# A helical minibinder on the surface of Mucin-6

The surface of human Mucin-6 (MUC6) covered by this binder was a patch of largely nonpolar strand residues, bordered by a short helix and by loops carrying polar and charged side chains. The binder was a helical protein of 89 residues. All structures and binding outcomes here were computational predictions, and none was measured.

Target sequence: GHCSLEGGSFVTTFDARPYRFHGTCTYILLQSPQLPEDGALMAVYDKSGVSHSETSLVAVVYLSRQDKIVISQDEVVTNNGEAKWLPYKTRNITVFRQTSTHLQMATSFGLELVVQLRPIFQAYVTVGPQFRGQTRGLCGNFNGDTTDDFTTSMGIAEGTASLFVDSWRAGNCPAALERETDPCS

Starting binder: DTLREEAARLWDEARKLMEEAERAFEAGNFEEAFRLAKEAGRLIEEAIREAYEATKERDVDPWTYLLLKYAEWLADIVEEFIERVEEEL

Backbone model:
Amino acid sequence: GHCSLEGGSFVTTFDARPYRFHGTCTYILLQSPQLPEDGALMAVYDKSGVSHSETSLVAVVYLSRQDKIVISQDEVVTNNGEAKWLPYKTRNITVFRQTSTHLQMATSFGLELVVQLRPIFQAYVTVGPQFRGQTRGLCGNFNGDTTDDFTTSMGIAEGTASLFVDSWRAGNCPAALERETDPCS
Amino acid sequence: DTLREEAARLWDEARKLMEEAERAFEAGNFEEAFRLAKEAGRLIEEAIREAYEATKERDVDPWTYLLLKYAEWLADIVEEFIERVEEEL
């Protein structure tokens, strides 16, 4: 399963459902019982321009009971607040520079994260087949059906991205301003 | 902080009860599965309330939001499981 975070807040779910949102918060991308120690992958978005509605990805965070690995757009990797030289390894996780422009987090539990640092900070999440039907978050539920990928944290399938994304906030943030799709955007 | 710790304890206990309920269901012990699932549901509802209140504090640990979302997910699982068990009773 593949989930991508591209451009100015474009997301494509594990079931290939594309959507866009605008927000300045930390959001849960993926949680699953397949992740050890109650782990989750989170994405941090912030303003990227002069418009109130322009936001972009600024960091990706893997958080569990043991680790808080942050990969930020300033190319610094930390774990539990300590800056790390790459390659960096724990028992289950290795973070390394894949190319001059890409970092990779590989795990023993079927999660892979590739982060493009330049020219635009983007992220690509890959999960193994054991995750099928066992995910929630901005990357959807990975059940082969796009109609319920906008499932909120309360288990309600929404028809709009805004309500769905808002439910996955992991911080006390102002409600995101949402732009309706128009012919020019 | 204390609310987060209590919610985590309740979450861990509810999860264990649901594992037992699923084993009982697979063994055909539907009354036991029902009782265990109802108790898990009670604990997870309390965990959700405590985690939610903890998210209202200043300088909230991001783990608190993650715990709340996992608890909400388990609540959905419990509700669906109870419905399945009731069909067998």
């Amino acid at each position: 399963g593949h989930c991508s975070l591209e451009g100015g807040s474009f997301v494509t779910t594990f079931d290939a459902r594309p959507y866009r949102f605008h927000g300045t918060c930390t959001y849960i991308l993926l949680q699953s019982p397949q992740l050890p120690e109650d782990g989750a992958l989170m994405a941090v978005y912030d303003k990227s321009g002069v418009s109130h509605s322009e936001t972009s990805l600024v960091a990706v965070v893997y958080l569990s009971r043991q680790d808080k690995i942050v990969i930020s757009q300033d190319e610094v990797v930390t774990n539990n607040g300590e800056a790390k030289w790459l390659p960096y390894k724990t028992r289950n996780i290795t973070v390394f520079r894949q190319t001059s422009t890409h970092l990779q987090m590989a795990t023993s539990f079927g999660l892979e994260l590739v982060v493009q640092l330049r020219p635009i900070f983007q992220a690509y999440v890959t999960v193994g087949p054991q995750f099928r039907g066992q995910t929630r978050g901005l990357c959807g539920n990975f059940n082969g059906d796009t109609t319920d990928d906008f499932t909120t944290s309360m288990g309600i399938a929404e028809g709009t991205a805004s309500l769905f994304v808002d439910s996955w906030r992991a911080g006390n943030c102002p409600a995101a301003l949402e732009r309706e799709t128009d012919p020019c955007s | 902080d204390t609310l987060r710790e209590e919610a985590a304890r309740l979450w861990d206990e509810a999860r264990k009860l649901m594992e037992e309920a699923e084993r009982a269901f697979e063994a055909g012990n539907f009354e036991e599965a029902f009782r265990l699932a109802k108790e898990a549901g009670r604990l997870i509802e309390e965990a959700i309330r405590e985690a939610y209140e903890a998210t209202k504090e200043r300088d909230v640990d991001p783990w608190t939001y993650l715990l709340l979302k996992y608890a909400e997910w388990l609540a959905d699982i419990v509700e669906e499981f109870i419905e399945r068990v009731e069909e067998e009773l």

The binder's third helix lay across this patch, presenting W63, Y65, L66, K69, Y70, E72, W73 and D76. From its first helix, D12 and R15 formed salt bridges with target R65 and D38, respectively. Each round mutated the best design so far and was compared with it.

## Charged positions on the first and third helices

Round 1 introduced K69L, which was predicted to be very harmful. Binder K69 had rested against target I28, S153 and W168, hydrogen bonding to S153 and the backbone of S167. With leucine, the binder could not be placed reliably, perhaps because this side chain lacks lysine's reach and charged tip.

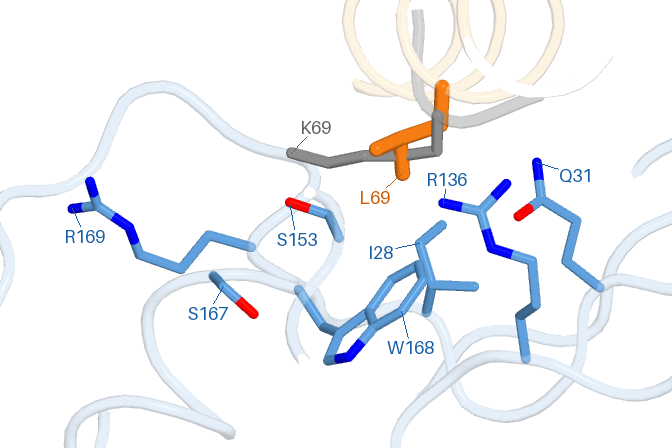
K69L near target I28, S153, S167 and W168, with the old side chain gray, the new one orange and target residues blue. These views use one predicted model apiece and draw its polar contacts as dashes; a bond that most other predictions lack is treated as absent in the text.

In round 2, D76N scored about level with the starting design and was not kept. A salt bridge to target R136 gave way to glancing contact with R136, M154 and G155, suggesting that the aspartate's ion pair contributed little.

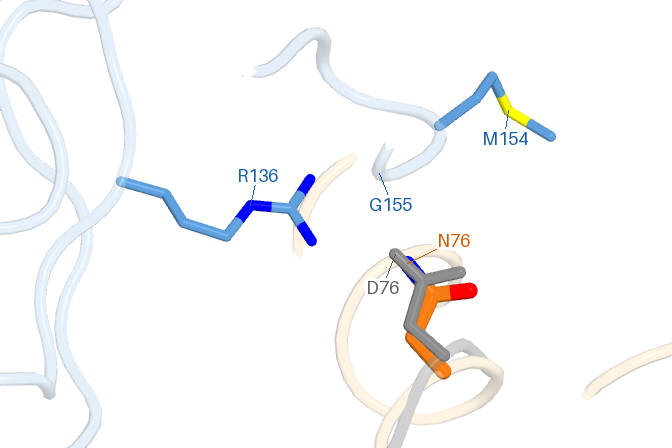
D76N beside target R136, M154 and G155.

Round 3 combined R15D/K69L and scored far below the starting design, with no dependable binding geometry. Aspartate put a negative charge where binder R15 had paired with target D38. However, K69L alone had already caused a large drop, so the effect of R15D remained unknown.

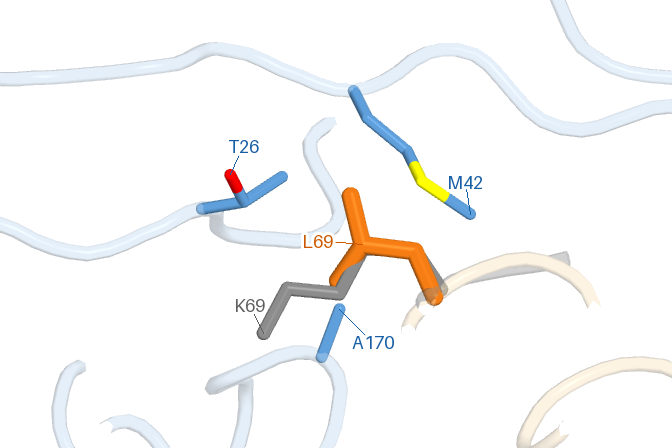
K69L with target T26, M42 and A170, the previous binder superimposed on the new pose.

Round 4, A8E/K69R, was predicted to be helpful and became the best design so far. Binder A8 had made no steady contact, whereas E8 formed a salt bridge with target R65. R69 preserved the contacts with target I28, S153 and W168 and the hydrogen bond to S153, but not the bond to S167. Binder P62 also gained contact with target M42. Neither mutation was tested alone, so the credit could not be divided.

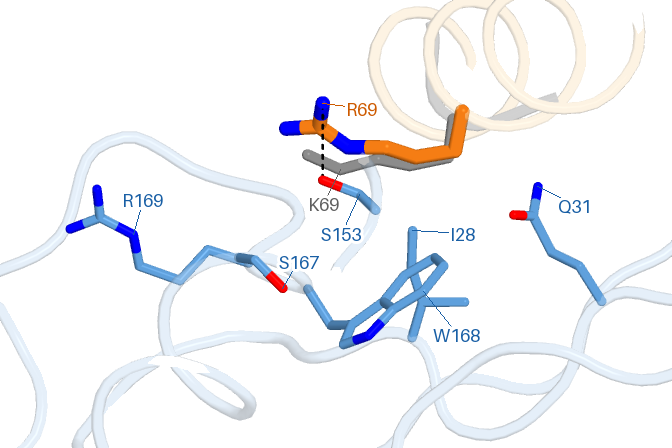
K69R among target I28, S153, S167 and W168.

## Aromatic side chains against the target's loops

W73D, in round 5, scored far below the best design so far. The binder's tryptophan had spanned two target loops, touching Q31, S32 and P33 on one and Q134, T135 and R136 on the other. The mutant had no reliable placement, probably because a small, charged side chain could not cover that area.

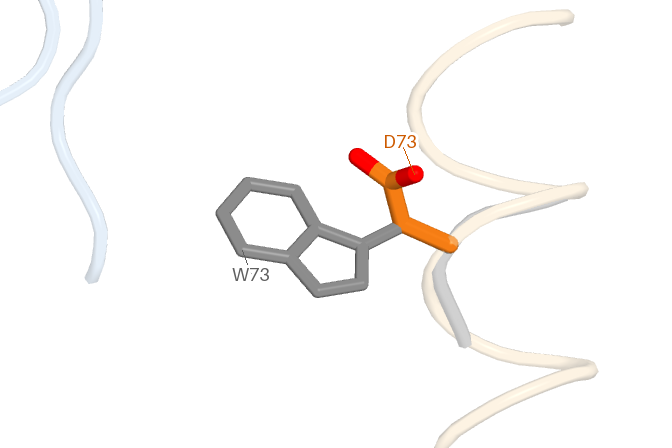
W73D, the previous binder superimposed on the new pose, with no target residue near enough to draw.

Round 6 introduced W11F, which scored above the best design so far and was carried forward. Binder W11 had donated a hydrogen bond to target D38, while phenylalanine only grazed D38 and R65. These contacts did not explain the gain.

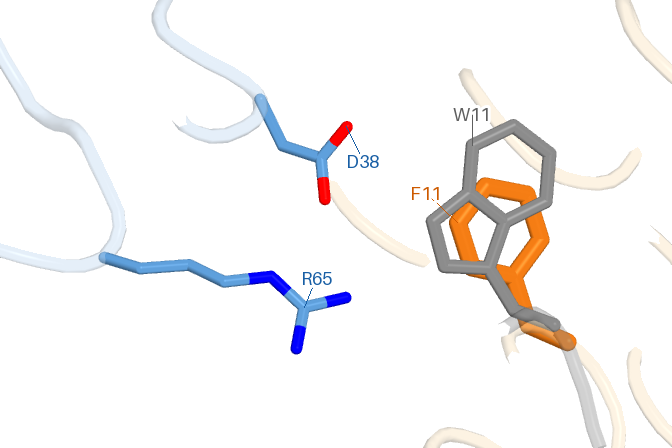
W11F beside target D38 and R65.

## The nonpolar strand patch

In round 7, L66F was predicted to be very harmful. Binder L66 had nestled among target I28, A40, M42 and L63, with a backbone hydrogen bond to Q31. The mutant yielded no trustworthy complex. Phenylalanine is also hydrophobic, so its larger, rigid ring probably did not fit the space.

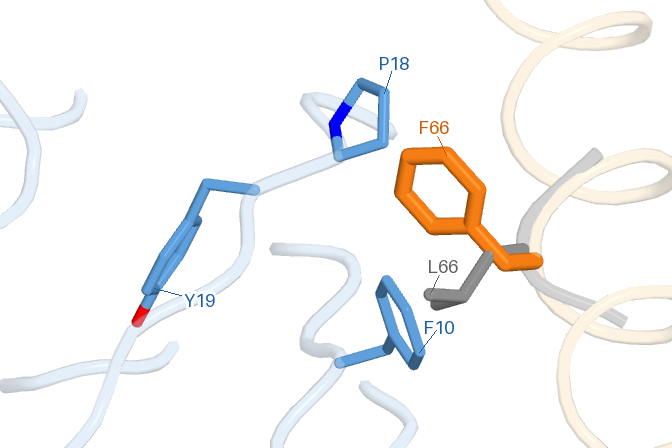
L66F with target F10, P18 and Y19, the previous binder superimposed on the new pose.

Round 8 paired T55M/L66Q and scored below the best design so far. Binder position 55, on the second helix, made no steady target contact before or after. Q66 kept contact with target A40 and hydrogen bonded to Q31 and the backbones of D38 and G39, but lost I28, M42 and L63. Binder Y70 lost its hydrogen bonds and its contact with target Q31, although Y65 and R69 gained contacts elsewhere. The new polar bonds seemed a poor exchange for nonpolar packing, but an effect of T55M could not be excluded.

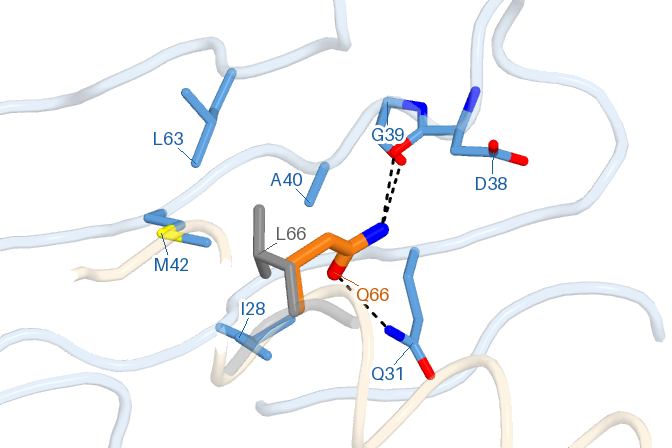
L66Q among target I28, Q31, D38, G39, A40, M42 and L63.

P62V, in round 9, was predicted to be helpful and was retained. Proline had touched target M42, and valine reached both M42 and A170. Binder R69 regained a hydrogen bond to target S153 that had lapsed, while L66 lost its contact with target I28 and its bond to Q31. The branched side chain may have covered this edge of the patch more fully.

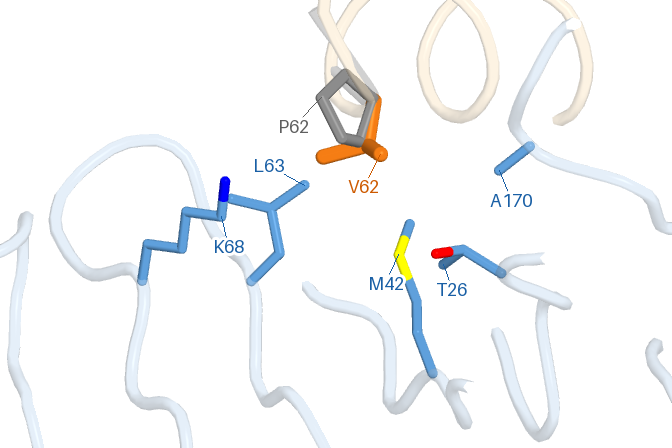
P62V near target T26, M42, L63, K68 and A170.

## The polar rim and the binder's connecting loop

Round 10 tested Y70K, which scored far below the best design so far. Binder Y70 had lain against target Q31, S32 and D38 and hydrogen bonded to the backbones of S32 and G39. With lysine, the binding arrangement became uncertain. Although target D38 offered an opposite charge, the site appeared to prefer a flat ring with a polar tip.

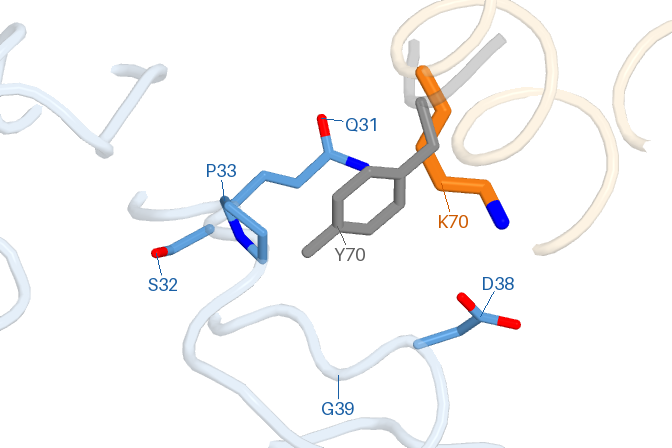
Y70K beside target Q31, S32, P33, D38 and G39.

In round 11, V60D was predicted to be slightly harmful. Neither side chain at this binder loop position touched the target steadily. Binder D59 gained contact with target N172, and R69 lost its hydrogen bond to target S153, so any effect was probably indirect.

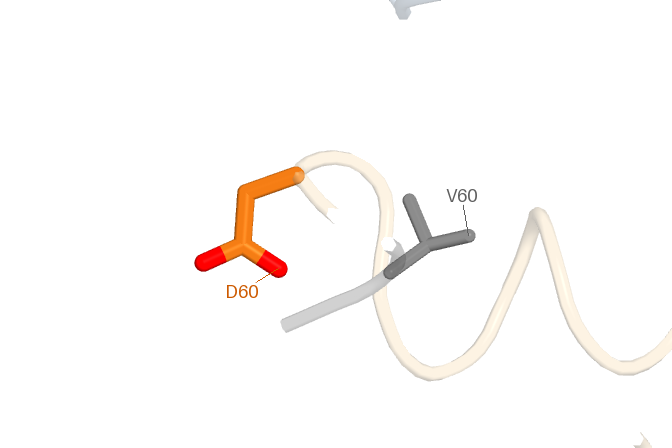
V60D, with no target residue close enough to show.

V60N followed in round 12 and scored below the best design so far, which still carried valine. Asparagine likewise made no steady target contact. Binder V62 gained contact with target L63, and R69 again lost its bond to S153. Both polar replacements may have altered the loop leading into the third helix, but the contacts left the cause unclear.

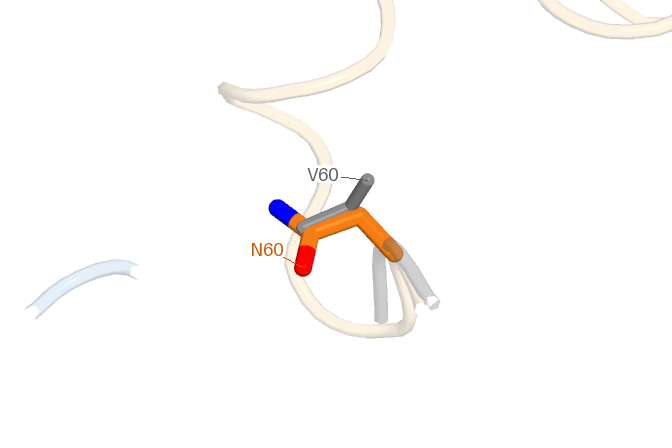
V60N, with no target residue within drawing range.

## The third helix from position 69 to 76

Round 13, W73T, was predicted to be very harmful. The binder lost the ring that had spanned the loops around target P33 and T135, and could no longer be positioned with confidence. Since neutral threonine and aspartate both scored far below tryptophan, lost surface was a likelier explanation than charge alone.

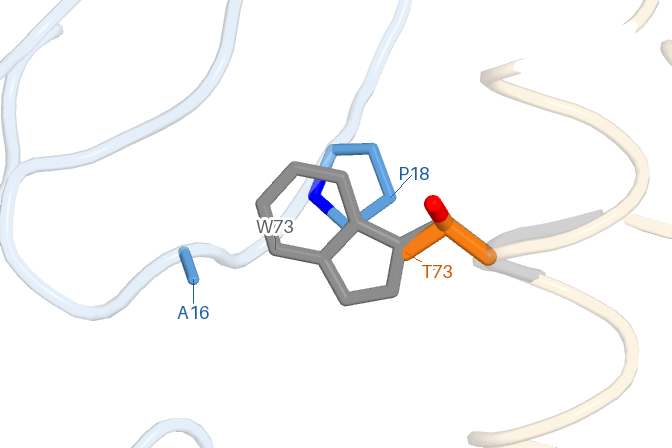
W73T with target A16 and P18, the previous binder superimposed on the new pose.

In round 14, F11Q/R69N scored far below the best design so far. Q11 lost the light contact that F11 had made with target D38 and R65. N69 still touched target W168 but no longer reached I28 or S153. Binder E72 lost contact with target M154, while W63 and L66 gained contacts. The drop fitted a need for a long, basic residue at binder position 69, though F11Q may have contributed.

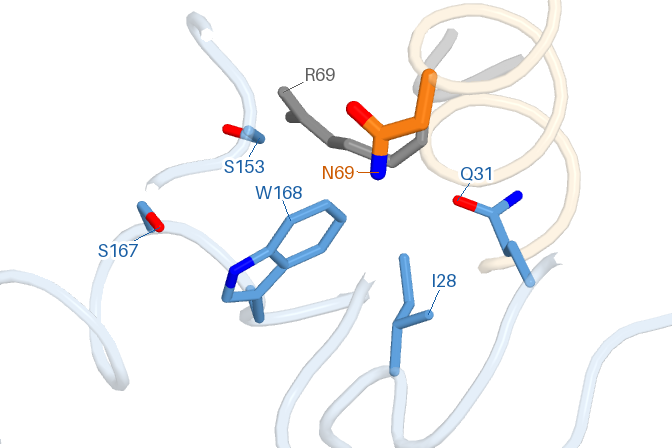
R69N among target I28, Q31, S153, S167 and W168.

Round 15 introduced D76E, which scored slightly above the best design so far and was kept. Both acids formed a salt bridge with target R136. Glutamate's extra methylene may have eased the pairing, and the small effect agreed with the earlier prediction that D76N was harmless.

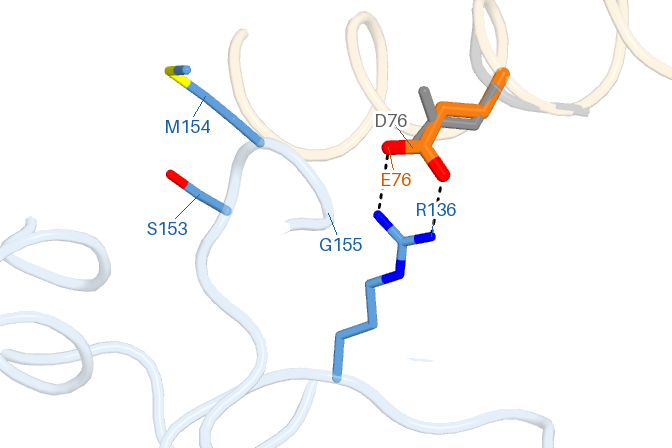
D76E near target R136, S153, M154 and G155.

## The whole interface

The best design overall carried A8E/W11F/P62V/K69R/D76E. It scored far above the starting design, and its interface was predicted with confidence.

Final binder: DTLREEAERLFDEARKLMEEAERAFEAGNFEEAFRLAKEAGRLIEEAIREAYEATKERDVDVWTYLLLRYAEWLAEIVEEFIERVEEEL

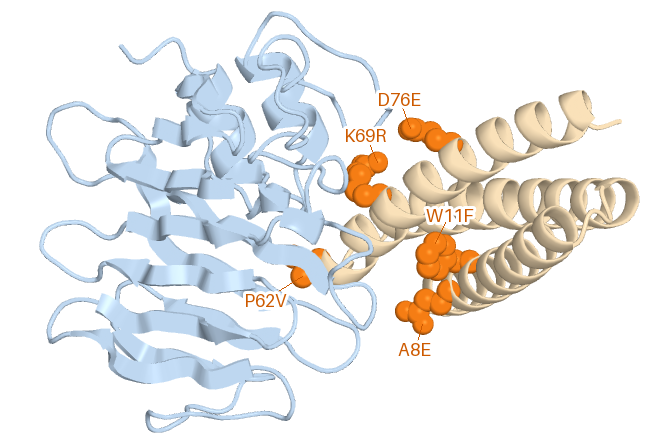
The final complex, with MUC6 pale blue, the binder pale orange and the side chains that differ from the start as orange spheres.

The predictions favored an interface carried by four positions on the binder's third helix: leucine at 66 on the nonpolar strands, a long, basic side chain at 69 beside target S153 and W168, tyrosine at 70 bonding to loop backbone, and tryptophan at 73 spanning two loops. Around these, they favored valine at 62, phenylalanine at 11 and, slightly, glutamate at 76 opposite target R136. Glutamate at 8 was supported only together with arginine at 69, and its salt bridge was not among the final contacts.

They disfavored small residues at binder position 73, lysine at 70, leucine at 69, a bulky ring at 66 and polar replacements for valine at 60. Asparagine at 69 and glutamine at 66 also looked worth avoiding, although each was seen only alongside another mutation.